The starting design was an 81-residue helical minibinder, modelled against an SMI1/KNR4 family protein from Flavobacteriales.

Target sequence: MSWDVAILKEKFDLNDQDYLPSPLGNRSEIVKELCALLPGLDFSDPSWGRYEGNGFSIEFSTGDDESVNTIMLHVRGGGDPMPVITLILLEQKWEAMDCSTGEFMDCKNMDDTSWVEFQKFRDKIIDRG

Starting binder: GYSLEELIEMAKKRYKKVAKRLFPKLKKKGLDKKVLEEMLERIVKDIREKAKINPEYGIRTAKRYILLVIYGNFDSVRRML

Helix 3 of the binder lay across the target, with Y57 and R60 against target F121, R64 paired with target D4, and L67, L68, I70 and Y71 on a largely nonpolar patch that included target A6, L8, F12, M72 and M97. Helix 1 followed the target loop from D16 to L20, while helix 4 reached target W48 and E59.

All structures and outcomes here come from computation, and none was measured in an experiment. Each step was made on the best design so far, the incumbent, and compared with it.

The first step, R14→L in helix 1 with R79→Y in helix 4, was predicted to impair binding. R14 had hydrogen-bonded to target D16 and Q17, and R79 had rested on target W48 while pairing with E59. The variant could not be placed reliably, and losing either arginine might have been responsible.

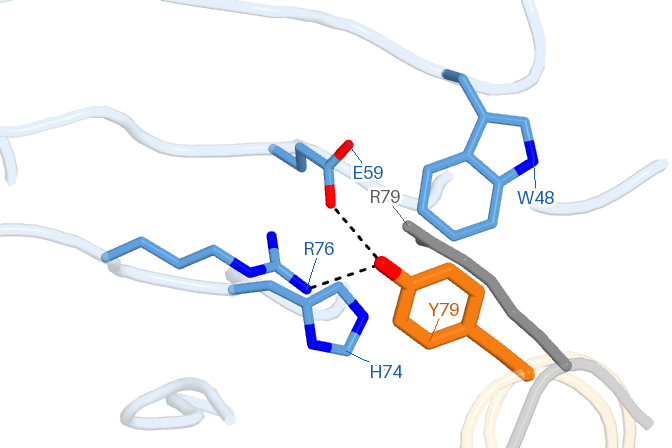
Binder R79→Y near target W48 and E59, with the old side chain gray, the new one orange and target residues blue. Here and below, any dashes link polar atoms that lie close in one sampled model; a bond that most other predictions lack is treated as absent in the text.

R14→S with S76→Y in helix 4 left the modelled interaction about the same. Serine gave up the hydrogen bonds to target D16 and Q17, while tyrosine lay against target M72 and hydrogen-bonded to H74. A loss and a gain may have cancelled, and the starting design stayed.

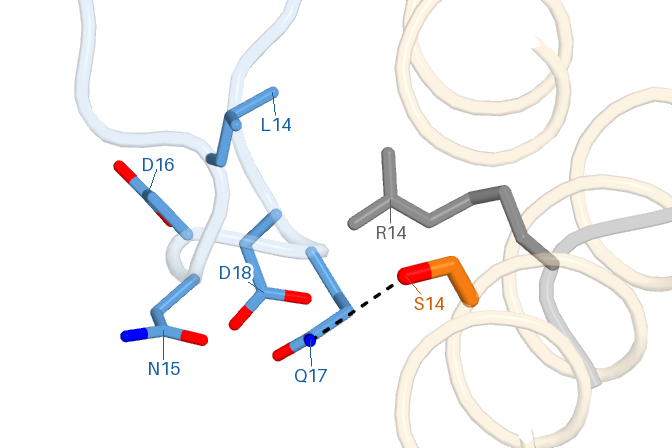
Binder R14→S beside target D16 and Q17.

The calculation disfavored K17→G in helix 1 with R60→D in helix 3. K17 had formed a salt bridge with target D18, and R60 had hydrogen-bonded to target S100 while leaning on F121. No dependable pose emerged, but glycine tends to loosen helices, and aspartate lacks arginine's reach and reverses its charge.

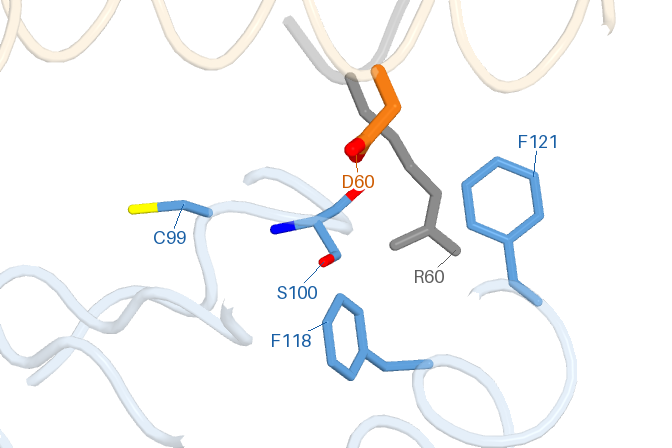
Binder R60→D near target S100 and F121.

With L68→Y in helix 3, the modelled interaction got stronger, and this variant became the incumbent. Tyrosine kept leucine's contact with target M72 and added a hydrogen bond to target D4. A ring tipped with a hydroxyl seems suited to this border between nonpolar and charged surface.

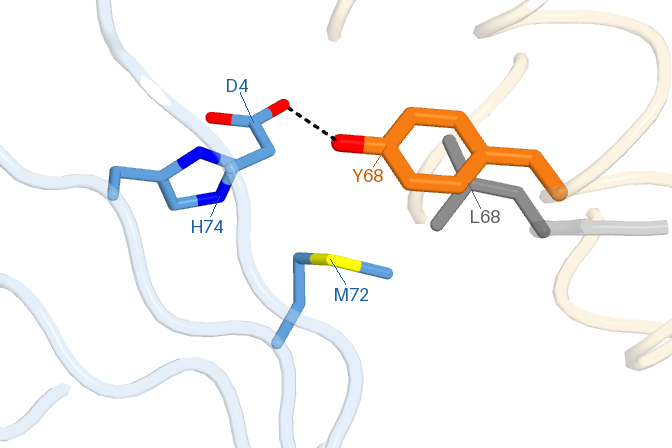
Binder L68→Y with target D4, M72 and H74.

E56→K and R60→K, both in helix 3, weakened the modelled interaction. Both original residues had touched target F121, and R60 also bonded to S100. The new arrangement was uncertain, so the charge reversal and the loss of arginine's flat, hydrogen-bonding tip both remain possible causes.

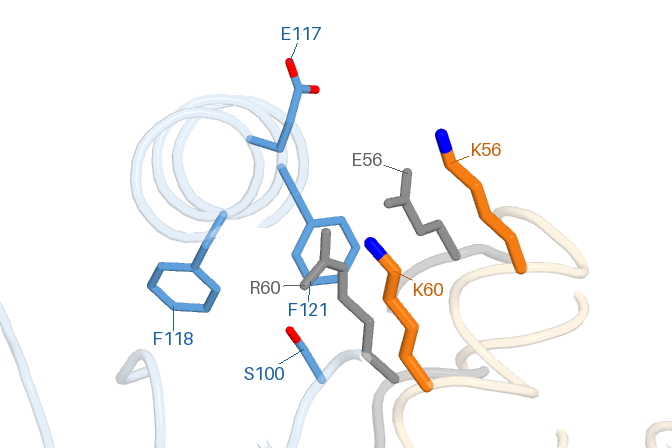
Binder R60→K and E56→K near target S100, E117 and F121.

K63→E, alone in helix 3, was predicted to impair binding severely. The lysine had only grazed target C99 and S100, and the variant had no trustworthy pose, so the contacts do not explain a loss this large.

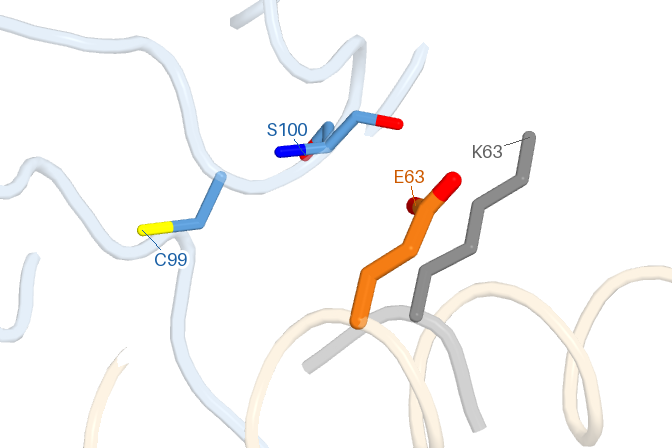
Binder K63→E beside target C99 and S100.

Y68→F was disfavored by the calculation. Phenylalanine still sat against target M72 but could not hydrogen-bond to target D4. Since the two side chains differ only by a hydroxyl, that group probably accounted for much of tyrosine's advantage.

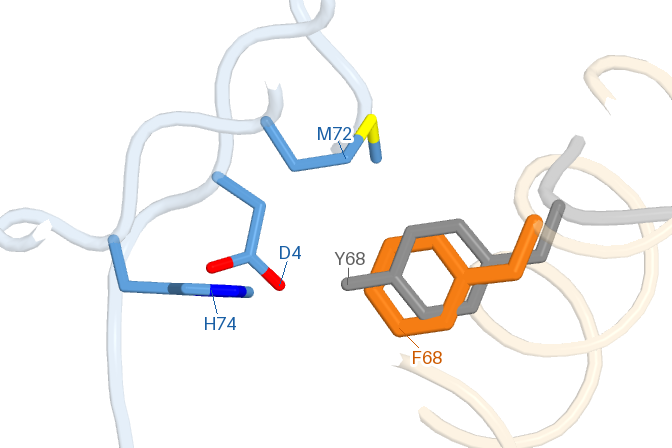
Binder Y68→F with target D4 and M72.

Combining N73→G, in the loop before helix 4, with S76→Y made the modelled interaction much weaker. The original residues had only brushed target T70 and S61, respectively, and the variant's placement was unreliable. Y76 had been tolerated alongside R14→S, which casts suspicion on glycine loosening the loop, though that substitution was never tried alone.

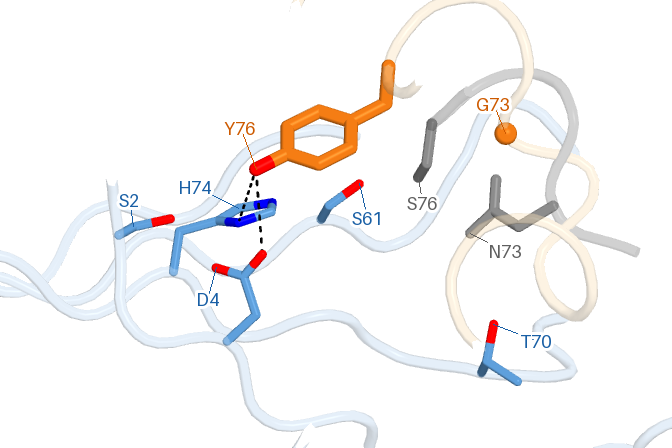
Binder S76→Y and N73→G near target S61, T70 and H74.

The helix 3 pair Y57→E and R60→K was strongly disfavored by the calculation. Y57 had covered target M1, F121 and I125, with R60 sharing F121. No clear pose resulted, although a carboxylate would be expected to replace a ring poorly on such a greasy surface.

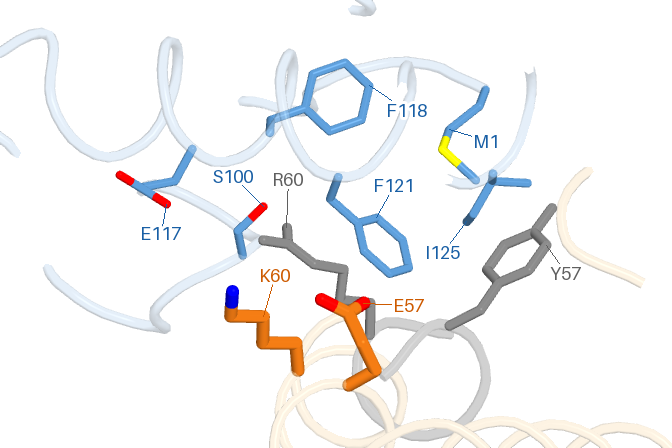
Binder R60→K and Y57→E near target M1, S100, F121 and I125.

Y57→E with the reversion Y68→L also sharply weakened the modelled interaction. This removed both the ring that met target F121 and the hydroxyl that met target D4, leaving no convincing pose. The shares of the two substitutions could not be separated here.

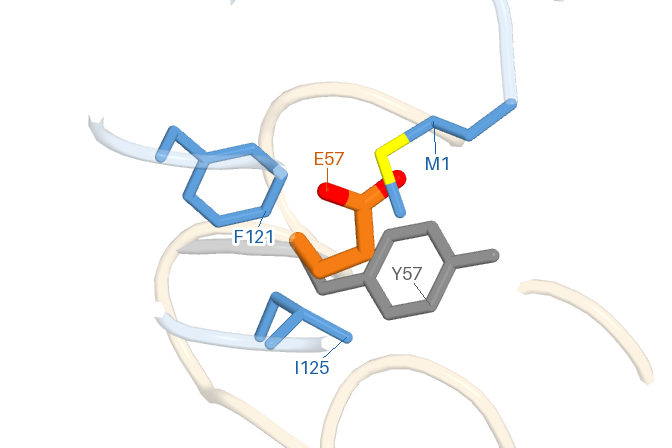
Binder Y57→E near target M1, F121 and I125, with the variant laid onto the earlier design's pose.

N54→D, in the loop before helix 3, with Y71→F in that helix was predicted to improve binding greatly, and both joined Y68 in the incumbent. Aspartate kept the contact with target I125 and formed salt bridges to target K124 and R128, while binder E56 also paired with K124. Phenylalanine retained tyrosine's contacts with target A6, L8, F12, T70 and M72 and added P21 and M97. Better charge matching, a better nonpolar fit or both could explain the gain.

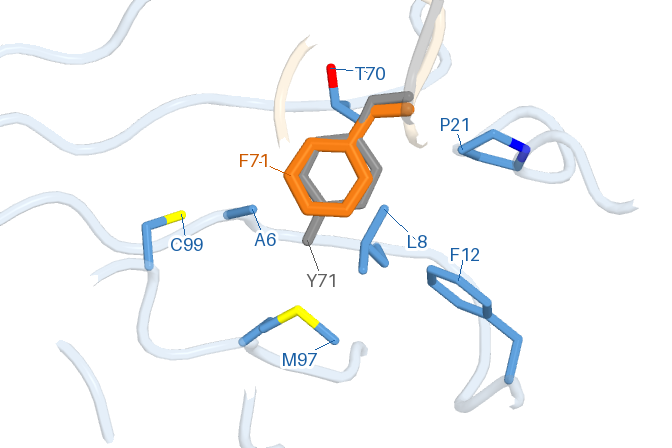
Binder Y71→F among target A6, L8, F12, P21 and M97.

The modelled interaction got weaker with R21→S and L22→A in helix 1. Both longer side chains had rested on target L20, and R21 had hydrogen-bonded to the backbone of target D18. Neither replacement held a consistent contact, presumably because they were too short to reach that loop.

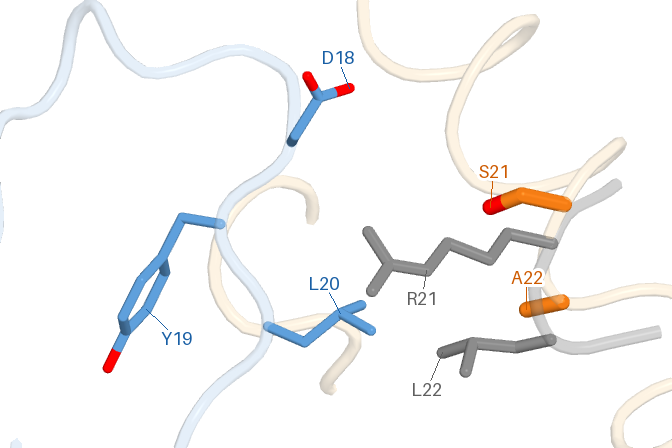
Binder R21→S and L22→A beside target D18, Y19 and L20.

The calculation heavily disfavored K63→F. The ring settled against target S100 and T101, but elsewhere binder R21 lost its hydrogen bond to target D18, L22 its contact with target L20, and K29 its salt bridge to target D65. Local packing may have come at the expense of helix 1, though why lysine outperformed both glutamate and phenylalanine remains unclear.

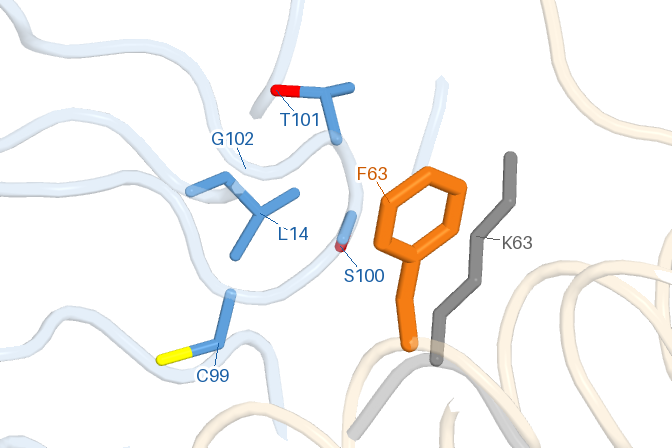
Binder K63→F near target C99, S100 and T101.

K17→Q with F71→M made no appreciable difference to predicted binding, so the incumbent stayed. The new glutamine traded a salt bridge with target D18 for a hydrogen bond to the target's own Q17. Methionine kept much of the ring's packing, though not with target F12 or M72, suggesting that this patch can accept a flexible hydrophobic side chain.

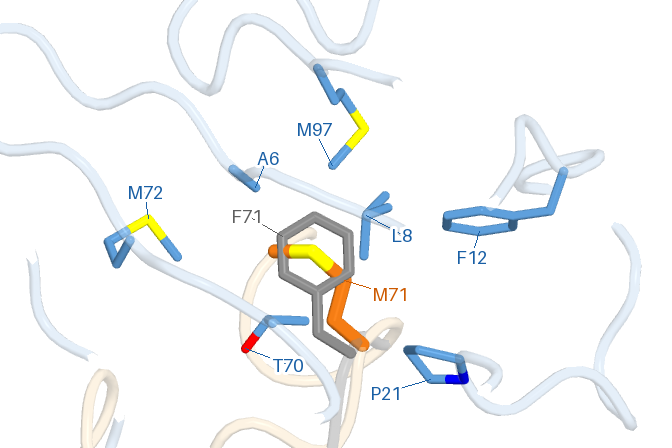
Binder F71→M among target A6, L8, F12, P21 and M72.

On its own, Y57→E was predicted to impair binding greatly. Glutamate still touched target F121 but no longer M1 or I125, and several helix 1 contacts disappeared as well. New contacts elsewhere did not compensate, which supports a need for broad nonpolar packing at binder position 57.

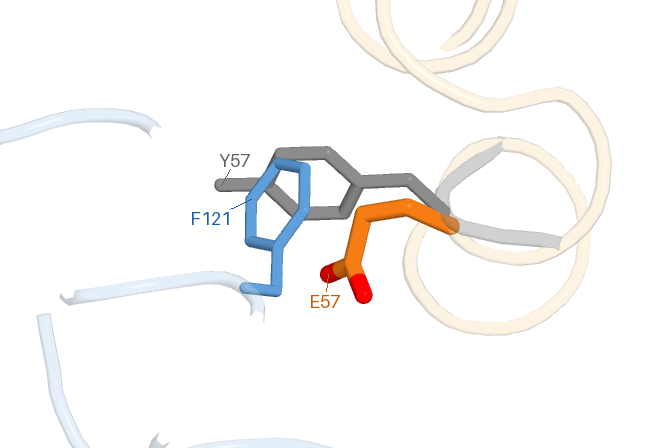
Binder Y57→E beside target F121, with the old binder laid onto the new pose.

The calculation was indifferent to D75→N with R79→K in helix 4, and neither was kept. Asparagine removed a negative charge close to target D64 and D65 and touched W48 and G63. Lysine preserved arginine's contact with target W48 and its salt bridge to E59. Any relief of repulsion may have been offset in helix 1, which both lost and gained contacts.

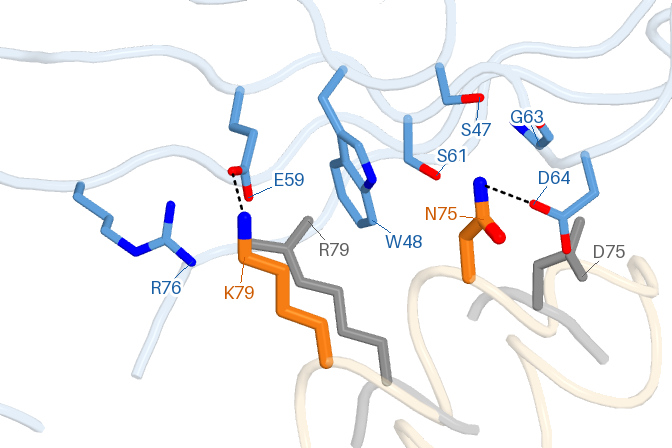
Binder R79→K and D75→N near target W48, E59 and D64.

R21→K in helix 1 with I70→V in helix 3 left predicted binding essentially level, and the incumbent held. Lysine reproduced arginine's contacts with target D18 and L20, while valine stayed on target F12 but lost L14. These conservative substitutions apparently preserved what mattered.

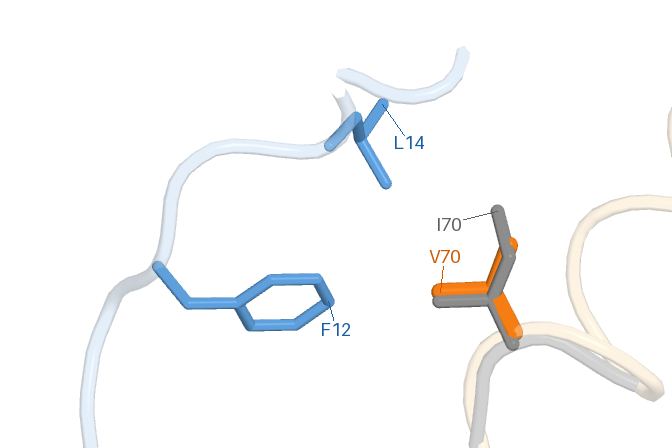
Binder I70→V with target F12 and L14.

N73→R with S76→L was favored by the calculation and became the incumbent. Where asparagine had by now hydrogen-bonded to target T70, arginine bonded to the side chains and backbones of both S61 and T70. Leucine turned a glancing contact with target M72 into real packing. Either could have outweighed the contacts lost with target L14 and L20, as could a new salt bridge between binder K29 and target D64.

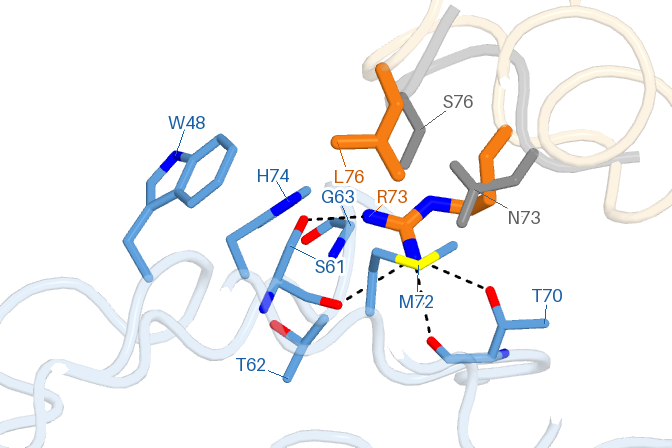
Binder N73→R and S76→L near target S61, T70 and M72.

That variant was the best overall. Carrying N54→D, L68→Y, Y71→F, N73→R and S76→L, it had a confidently modelled interface and was predicted to bind far better than the start.

Final binder: GYSLEELIEMAKKRYKKVAKRLFPKLKKKGLDKKVLEEMLERIVKDIREKAKIDPEYGIRTAKRYILYVIFGRFDLVRRML

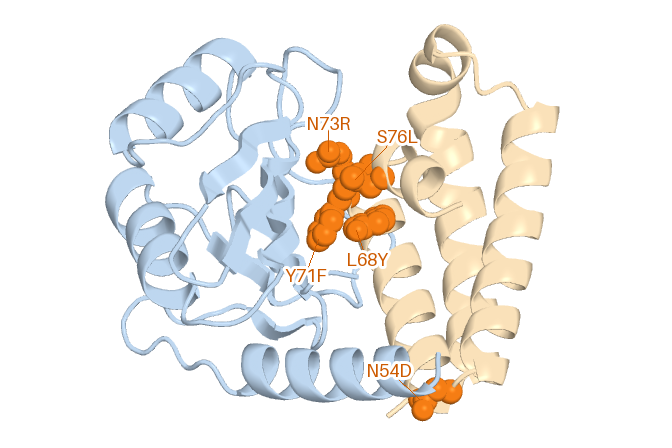
The final complex, with the target pale blue, the binder pale orange and side chains that differ from the start as orange spheres.

Against this target, the predictions favor an interface built around binder helix 3. It should offer a broad ring at 57 for target M1, F121 and I125, a tyrosine at 68 whose hydroxyl reaches target D4, and a hydrophobic side chain at 71 for the patch around target A6, L8 and F12. On the evidence of paired substitutions, they also favor an acid at binder position 54 facing target K124 and R128, a long hydrogen-bond donor at 73 for target S61 and T70, and leucine at 76 against target M72. At binder positions 21 and 79, either arginine or lysine appears to serve.

The changes to avoid, by the same predictions, are glutamate at binder position 57, loss of the hydroxyl at 68, and glutamate or phenylalanine in place of K63, however slight that lysine's contacts look. Shortening binder residues 21 and 22 together was also disfavored, as was every pair that replaced R60 or put glycine at 17 or 73.